The target is an HTH cro/C1-type domain-containing protein from Zavarzinia.

Target sequence: MSAARALFAVVTALAQARLEKGLTLEAVASRVGVSAQALDQWERRQVMPRLENLFGWARALGMTIRVTSGEDQ

Starting antibody Fv, numbered sequentially along each chain: VH: QVQLVQSGAEVQKPGASVKVSCKASGYDFDLHGMNWVRQATGQGLEWMGWMLPILGLVGYAQKFQGRVTLTRNTSISTAYMELTSLRSEDTAVYYCATLILYPKGRPTLREYWGQGTLVTVSS VL: DIQLTQSPSSLSASVGDSVTITCRASQGIGKLLAWYQQRPGKVPEVLIYAASTLQSGVPSRFSGSGSGTDFTLTISSLQPEDVATYYCQKRSRGPNTFGQGTRLEIK

Backbone model:
């Protein structure tokens, strides 16, 4: 599994979480500290978020990104 | 264009196992979780479990823990549900379903269901 | 696991009526609730997700409201094609529990 594919899985999960919670791009982007346009581009996989923004995005949705041993998968 | 095409109806005896397949097309299979839901004749919907194909992550309903196994073959975009130690009350239509993110245009979610697979358990 | 209880279990109404179906969760689930329609002999279809967001292509006579533990589905100006069983579903990382269903018939 490539790192790019793993990142796409995270981005897909975060975008789905926003829509499932009924939150707007504007509300989530404000919590992250970016423009709504930037968040839209992330959700469309047109631009990949920088690492700090990925963690901020998860936090804005009440989610946590964790690193675990691949052996636990 | 999204399609979930399930394997055909099955008849099994009590104590046997069944494996239902769900072939996906028209979307990125690896990145979207696949749910399995069943419905006995004249009864309600019962969620069985969920699997994320890219990582093989699974979550099972407590009722089915130990009897259900969800797997996939990503090279052919196919998900599988195996149910063991079958009983007559397992007679039901089994569905796969997935929630898809459409990133083009306005981002939206849409849920797609397979056509269902009747599993009959009879002595 | 969180239980979902729908009310009523069944109802009968006339074309043009407004009907309301409720779903109660045993614990708070925010707005993580969907409503489904299953017409006789058909697969279930989503009507509403995120408690109140109408799925694309669903007629505007369907609406959803609520958050936390109490949710409602309202069908205004009931049509003959609305004969179906309606389900609520908790929509989080598993378990995605369904309510027991509400059967709607037209008089």
């Amino acid at each position: 599994m490539s790192a790019a594919r793993a990142l796409f899985a995270v981005v897909t999960a975060l975008a789905q979480a926003r829509l499932e919670k009924g939150l707007t791009l504007e509300a989530v982007a404000s919590r992250v500290g970016v423009s709504a346009q930037a968040l839209d581009q992330w959700e469309r996989r047109q631009v990949m978020p920088r690492l700090e923004n990925l963690f901020g995005w998860a936090r804005a949705l009440g989610m946590t990104i964790r690193v675990t041993s691949g052996e636990d998968q | 264009q999204v399609q979930l095409v399930q394997s055909g109806a099955e008849v099994q005896k009590p104590g046997a196992s069944v494996k239902v397949s769900c072939k996906a097309s028209g979307y990125d299979f690896d990145l979207h979780g696949m749910n399995w839901v069943r419905q006995a004749t004249g009864q309600g919907l019962e969620w069985m479990g969920w699997m994320l194909p890219i990582l093989g992550l699974v979550g099972y309903a407590q009722k089915f823990q130990g009897r259900v196994t969800l797997t996939r073959n990503t090279s052919i975009s196919t998900a599988y549900m195996e149910l063991t130690s079958l009983r007559s009350e397992d007679t039901a239509v089994y569905y796969c379903a997935t929630l898809i993110l459409y990133p083009k245009g306005r981002p939206t979610l849409r849920e797609y269901w397979g056509q269902g697979t009747l599993v009959t358990v009879s002595s | 696991d969180i239980q979902l209880t729908q009310s009523p279990s069944s109802l009968s109404a006339s074309v043009g009526d407004s009907v309301t179906i409720t779903c109660r969760a045993s614990q708070g689930i925010g707005k993580l609730l969907a409503w489904y329609q299953q017409r006789p002999g058909k697969v279930p279809e989503v009507l509403i997700y995120a408690a109140s967001t109408l799925q694309s292509g669903v007629p505007s006579r369907f609406s959803g409201s609520g958050s936390g533990t109490d949710f409602t589905l309202t069908i205004s100006s009931l049509q003959p094609e609305d004969v179906a069983t309606y389900y609520c579903q908790k929509r989080s990382r598993g378990p995605n529990t369904f309510g027991q269903g509400t059967r709607l018939e037209i008089k």

All structures and outcomes here are computed predictions, with no laboratory measurement behind them.

## Design 1: heavy L109Y

Heavy L109Y is predicted to be a regression from the running best, here the starting antibody. Heavy Leu109, in CDR-H3, rests against target Gln16, Leu19 and Glu20. The larger, stiffer tyrosine may not fit this stretch of helix, but the complex cannot be modelled reliably enough to tell. The leucine stays.

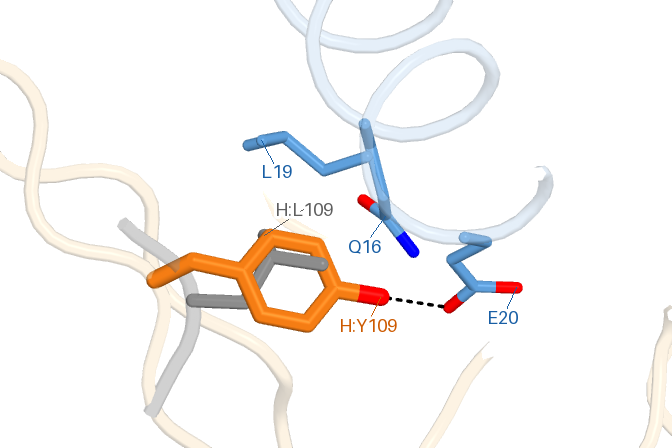
Heavy L109Y beside target Gln16, Leu19 and Glu20, with the old side chain gray, the new one orange and the target's residues blue. In every panel, a dashed line is a polar contact in that particular model; the text goes by what most predictions agree on, which may be fewer bonds.

## Design 2: heavy L101W + P103T

Due to heavy L101W + P103T, the modelled interaction is undermined. In CDR-H3, Trp101 extends leucine's contact with target Ala15 to Gln16, Leu19 and Glu43, while Thr103 keeps proline's contact with target Arg44 and adds a backbone hydrogen bond. However, heavy Leu31 loses target Arg5 and light Leu32 loses target Glu20, so local gains may come at a cost elsewhere. The pair is dropped.

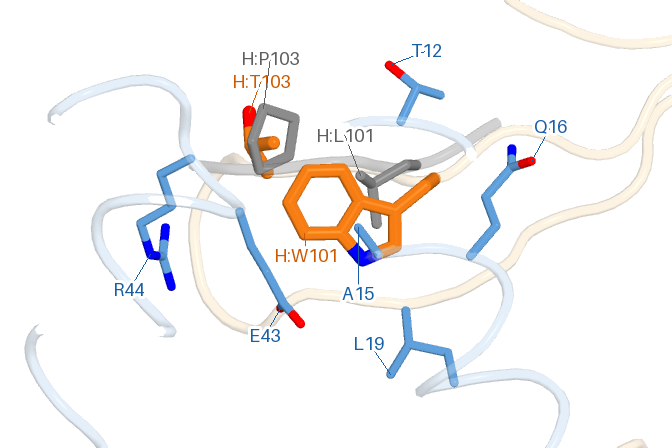
Heavy L101W + P103T near target Ala15, Gln16, Leu19, Glu43 and Arg44.

## Design 3: heavy D28W + light R91K

If we introduce heavy D28W + light R91K, we can expect looser binding. Both original residues form salt bridges, heavy Asp28 in CDR-H1 with target Arg5 and light Arg91 in CDR-L3 with target Glu20. Tryptophan removes one charge, and lysine shortens the reach of the other. The new arrangement is too uncertain to read, and neither swap is kept.

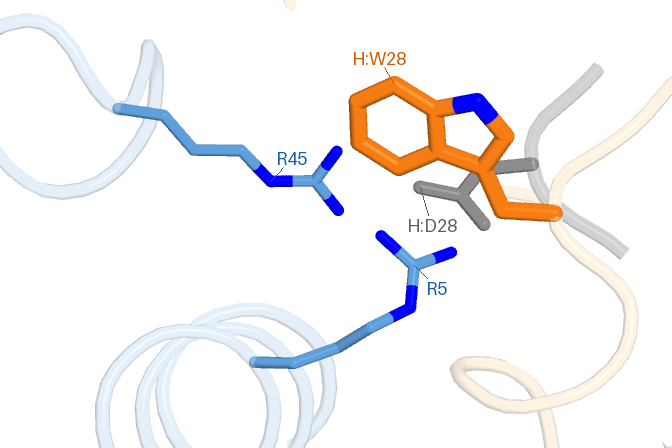
Heavy D28W beside target Arg5 and Arg45.

## Design 4: heavy L31R + L109G

With heavy L31R + L109G, predicted affinity falls sharply. Heavy Leu31, in CDR-H1, lies against target Arg5, Phe8 and Ala9. Arginine brings charge to this largely nonpolar patch, while glycine strips away the side chain at heavy 109. Either could be costly, but no dependable structure emerges, and both are discarded.

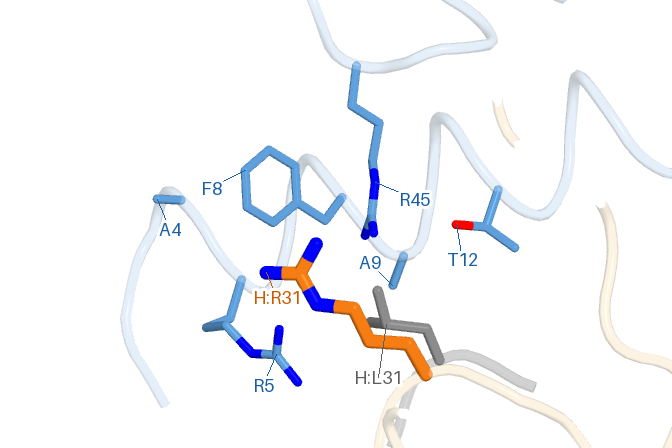
Heavy L31R laid onto the earlier design's pose, near target Arg5, Phe8, Ala9 and Arg45.

## Design 5: heavy L101Y + light R91K

Computationally, the binder carrying heavy L101Y + light R91K binds comparably to the running best. Heavy Tyr101 retains target Ala15, reaches Leu19 and hydrogen-bonds to Glu43. Light Lys91 only grazes target Glu20, giving up arginine's salt bridge. A gain and a loss may cancel, and the running best stands. This tie also suggests that D28W was the larger problem in design 3.

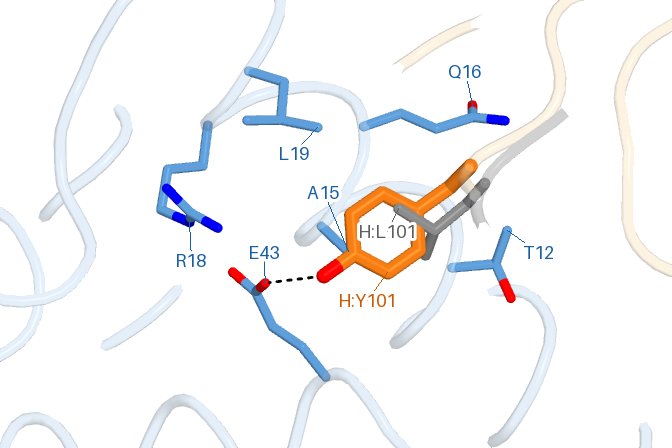
Heavy L101Y among target Ala15, Leu19 and Glu43.

## Design 6: heavy P103Y

Heavy P103Y brings no real predicted change from the running best. Proline touches only target Arg44, whereas tyrosine lies against both Glu43 and Arg44, hydrogen-bonding to the backbone of Glu43 and making a backbone hydrogen bond with Arg44. The position evidently has room for a ring, but the contacts do not explain the lack of gain. The swap is left behind.

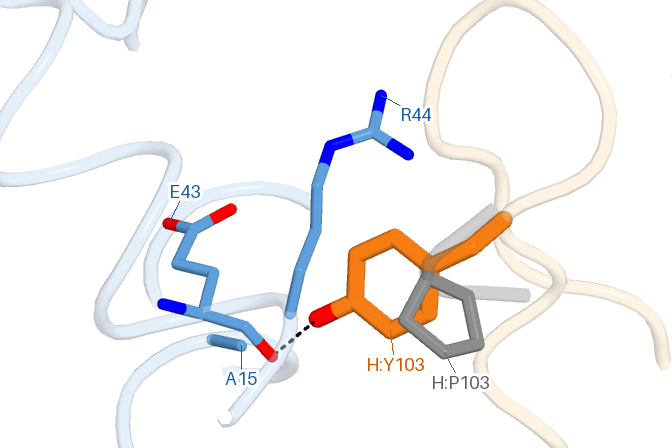
Heavy P103Y beside target Glu43 and Arg44.

## Design 7: heavy P103T

Due to heavy P103T, the predicted interaction is reinforced. Threonine preserves the contact with target Arg44 and adds a backbone hydrogen bond. Heavy Pro107 now meets target Leu19 and light Ala50 meets target Glu20, though heavy Ile54 leaves target Ala9.

Replacing proline frees the backbone, but tyrosine does that too without benefit, so threonine's compact shape may help the loop settle. This becomes the running best, and it points to L101W as the liability in design 2.

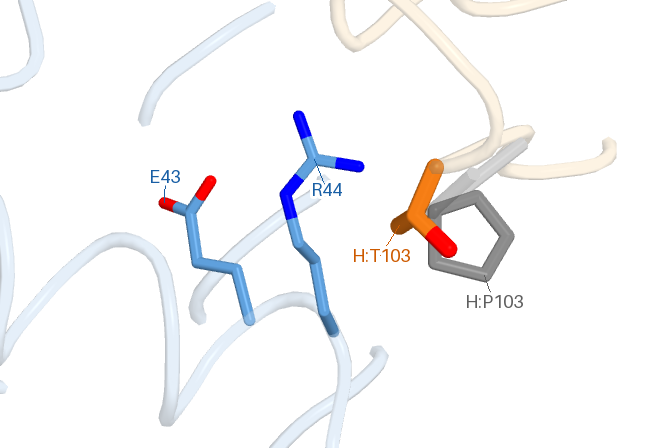
Heavy P103T beside target Glu43 and Arg44.

## Design 8: heavy L31Y

If we introduce heavy L31Y, the prediction is looser binding. Tyrosine touches the same target residues as leucine: Arg5, Phe8 and Ala9. However, heavy Asp28 switches its salt bridge from target Arg5 to Arg45, and heavy Pro107 loses target Leu19. The ring's bulk may displace its neighbours, so leucine is retained.

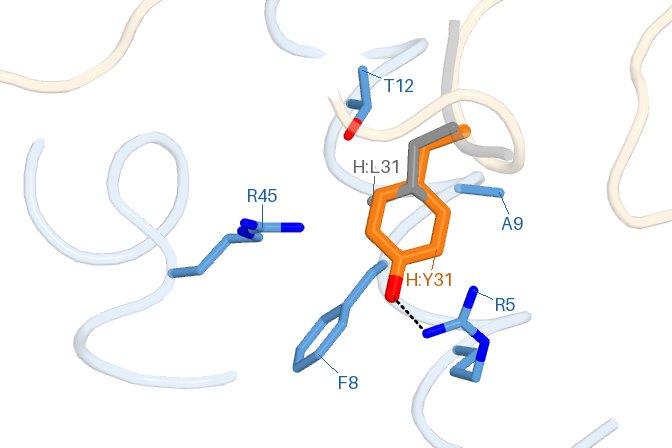
Heavy L31Y near target Arg5, Phe8, Ala9 and Arg45.

## Design 9: heavy D30T + L99M

With heavy D30T + L99M, affinity is expected to decrease. In CDR-H1, Thr30 reduces aspartate's salt bridge with target Arg5 to a hydrogen bond. In CDR-H3, Met99 reproduces leucine's backbone hydrogen bond to target Gln16 and its contact with Glu20. The lost charge is the likelier cause, although the swaps are not tested separately. Neither is carried forward.

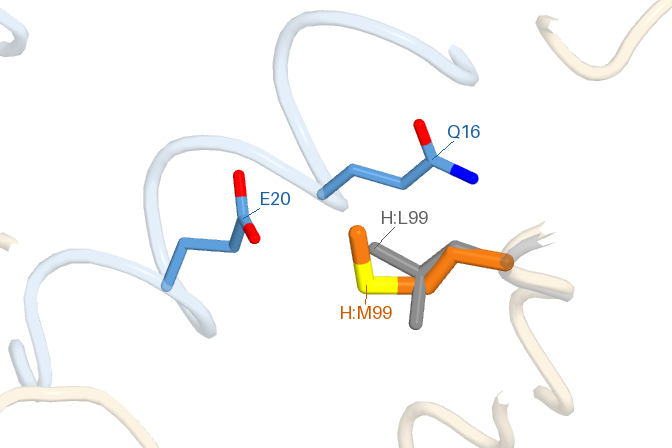
Heavy L99M beside target Gln16 and Glu20.

## Design 10: heavy L31R

Computationally, the binder carrying heavy L31R binds far less favorably than the running best. Arginine keeps leucine's contacts with target Phe8 and Ala9, but trades Arg5 for Arg45, bringing two positive charges close together. Repulsion probably contributes, and this swap alone could account for much of the drop in design 4. It is rejected.

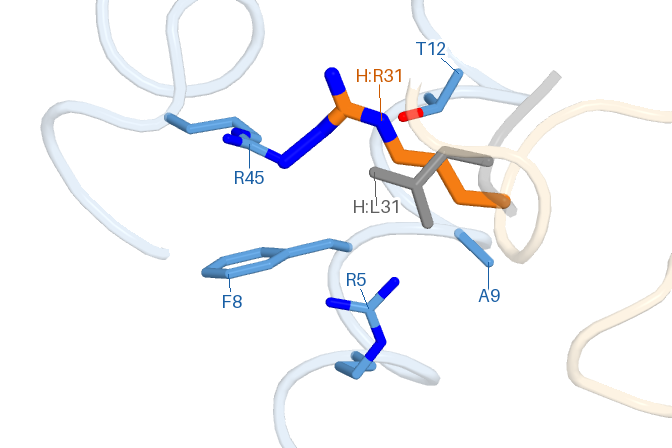
Heavy L31R among target Arg5, Phe8, Ala9 and Arg45.

## Design 11: light R91H

Light R91H is a predicted step back from the running best. Histidine still touches target Glu20, but offers a hydrogen bond in place of arginine's salt bridge. Being shorter and mostly neutral, it is probably a poorer partner for the carboxylate. Arginine stays.

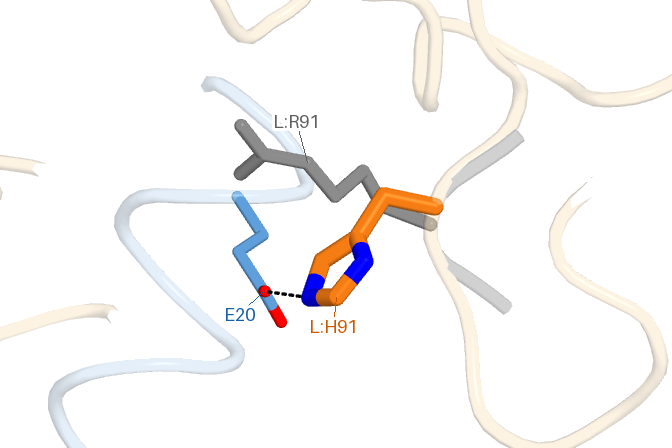
Light R91H beside target Glu20.

## Design 12: heavy L55K + L101M

Due to heavy L55K + L101M, the computed interaction is weakened. In CDR-H2, Leu55 sits against target Met1, which lysine hardly reaches. Heavy Met101 keeps target Ala15 but exchanges Thr12 for Gln16 and Leu19, and light Ala50 loses target Glu20. Either the lost nonpolar contact or the shifted CDR-H3 packing could be responsible. Both leucines remain.

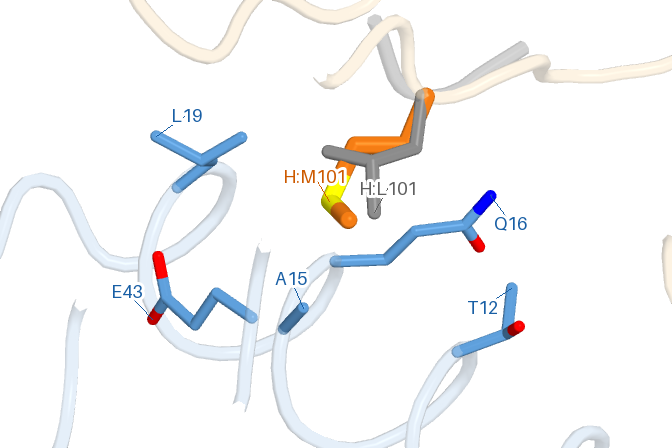
Heavy L101M among target Thr12, Ala15, Gln16 and Leu19.

## Design 13: light A50R

If we introduce light A50R, we should see looser binding in the model. Alanine, in CDR-L2, touches only target Glu20. Arginine spreads across target Glu20, Lys21 and Gly22 and hydrogen-bonds to the backbone of Leu19, yet forms no salt bridge. Light Leu32 also loses target Glu20. The long side chain may crowd the end of this helix, and alanine is kept.

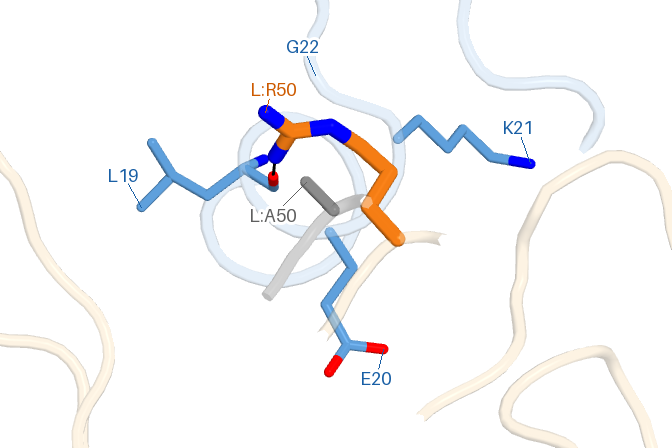
Light A50R along target Leu19, Glu20, Lys21 and Gly22.

## Design 14: heavy G33P + light R93F

With heavy G33P + light R93F, predicted affinity stays about where it was. Heavy 33, in CDR-H1, makes no consistent target contact as either residue. Light Phe93, in CDR-L3, reaches target Ala13 where arginine had no stable partner, while heavy Leu101 loses target Ala15. One small nonpolar contact seems to replace another, and the running best is unchanged.

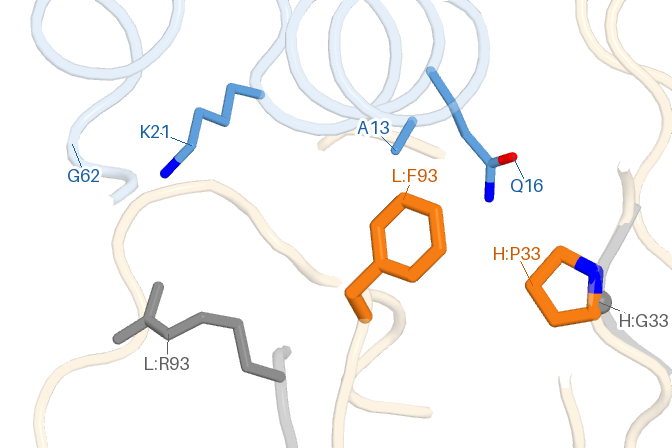
Light R93F and heavy G33P, with target Ala13, Gln16 and Lys21.

## Design 15: heavy L31Y + L109T

Computationally, the binder carrying heavy L31Y + L109T binds much less favorably than the running best, and its placement on the target is uncertain. Heavy Tyr31 was already unfavorable alone. The steeper drop suggests a further cost from heavy Thr109, which is smaller and more polar than the leucine covering target Gln16, Leu19 and Glu20. Both are set aside.

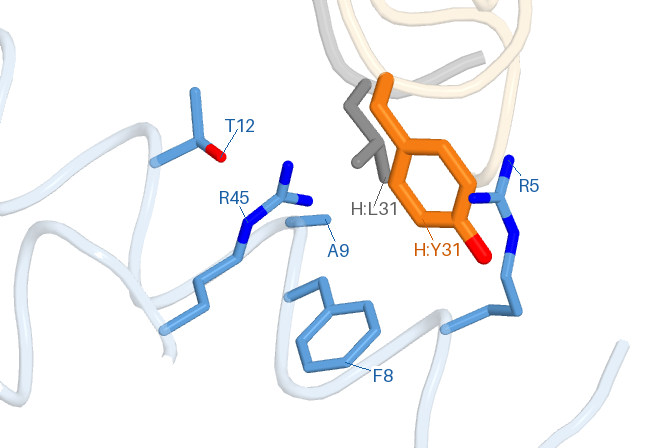
Heavy L31Y laid onto the earlier design's pose, near target Arg5, Phe8 and Ala9.

## Design 16: heavy L31I + light L32S

Heavy L31I + light L32S is a predicted improvement on the running best. Heavy Ile31 holds target Phe8 and Ala9 but releases Arg5. Light Ser32, in CDR-L1, only brushes target Glu20 and Lys21, which leucine lay against. Heavy Leu52 gains target Ala9, while heavy Pro107 loses target Leu19.

Isoleucine keeps heavy 31 compact and nonpolar, and serine may suit charged neighbours better than leucine does. Neither can be credited alone, and both join the running best.

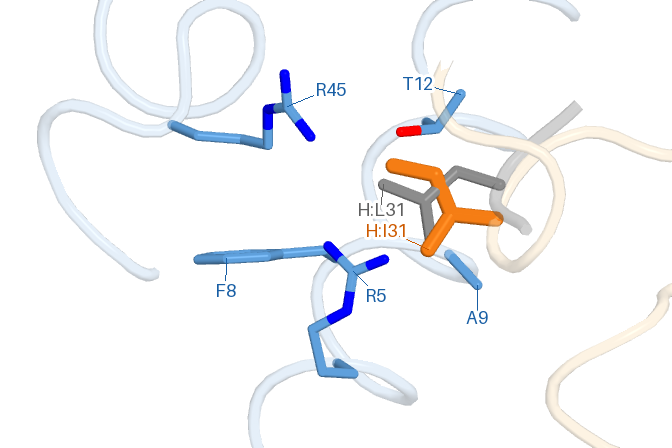
Heavy L31I near target Arg5, Phe8 and Ala9.

## Design 17: heavy T108Y

With heavy T108Y, the modelled interaction is essentially undisturbed. Threonine and tyrosine alike make only glancing contact with target Leu19. This CDR-H3 position appears to lie at the rim, where extra bulk matters little. Threonine stays.

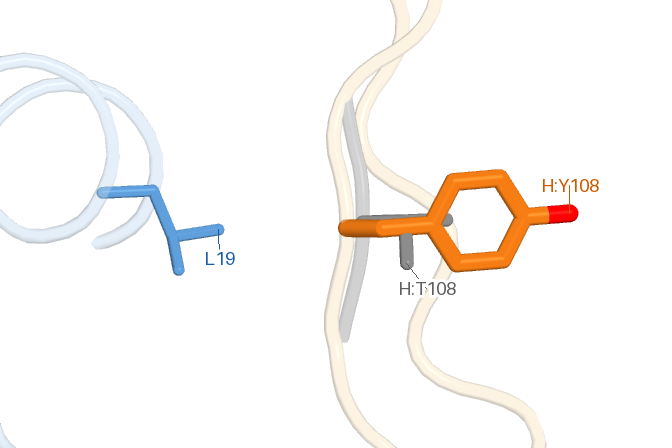
Heavy T108Y near target Leu19.

## Design 18: heavy L109I + light R93P

If we introduce heavy L109I + light R93P, we can expect tighter binding. Heavy Ile109 preserves leucine's contacts with target Gln16 and Leu19. Light Pro93 skims target Lys21, where arginine had no lasting contact. Nearby, heavy Leu99 gains packing against target Gln16, and light Ser92 against target Ala17.

Isoleucine may refine the fit, or proline may steady CDR-L3, but the two effects are not separated. Both swaps are kept.

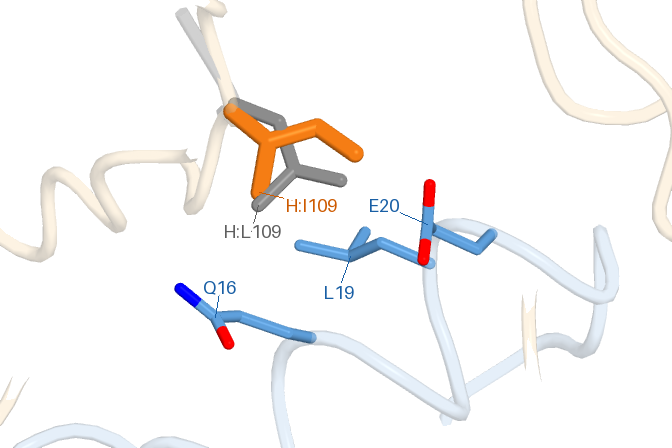
Heavy L109I beside target Gln16, Leu19 and Glu20.

## What the predictions favor

Design 18 is the overall best, carrying heavy L31I + P103T + L109I and light L32S + R93P. Its interface is modelled with confidence, and it is predicted to bind far better than the starting antibody.

Final sequence: VH: QVQLVQSGAEVQKPGASVKVSCKASGYDFDIHGMNWVRQATGQGLEWMGWMLPILGLVGYAQKFQGRVTLTRNTSISTAYMELTSLRSEDTAVYYCATLILYTKGRPTIREYWGQGTLVTVSS VL: DIQLTQSPSSLSASVGDSVTITCRASQGIGKSLAWYQQRPGKVPEVLIYAASTLQSGVPSRFSGSGSGTDFTLTISSLQPEDVATYYCQKRSPGPNTFGQGTRLEIK

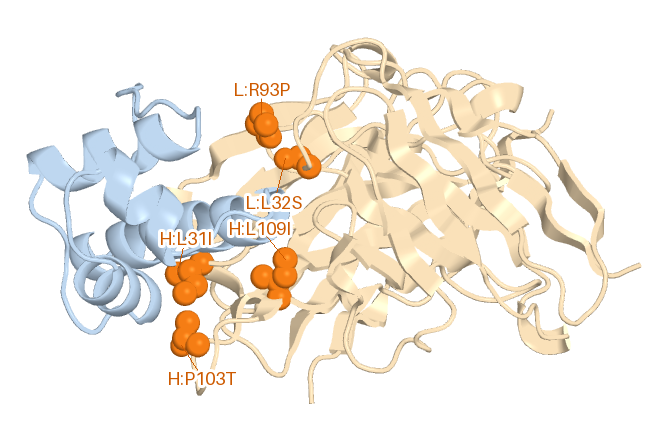
The whole final complex, with the target pale blue, the binder pale orange and the side chains that differ from the start as orange spheres.

The predictions favor complementary charges at two sites: aspartates at heavy 28 and 30 for target Arg5, and arginine at light 91 for target Glu20.

Between these sites, they favor medium-sized aliphatic side chains along the target helix. Heavy Ile31 covers target Phe8 and Ala9, heavy Leu101 covers Thr12 and Ala15, and heavy Ile109 covers Gln16 and Leu19. Heavy Leu52, Ile54 and Leu55 extend this surface toward target Met1.

Backbone hydrogen bonds complete the interface, from heavy Leu99 to target Gln16, heavy Thr103 and Gly105 to target Arg44, and light Ser92 to target Lys21. Threonine at heavy 103 is the only swap predicted to help on its own. Small residues appear to suit light 32 and 50, beside target Glu20.

The predictions argue against positive charge at heavy 31, tyrosine at heavy 31 or 109, arginine at light 50 and histidine at light 91. With less certainty, they also disfavor tryptophan at heavy 101, shrinking heavy 109 and removing either aspartate. On this target, a larger side chain that touches more residues is no assurance of better predicted binding.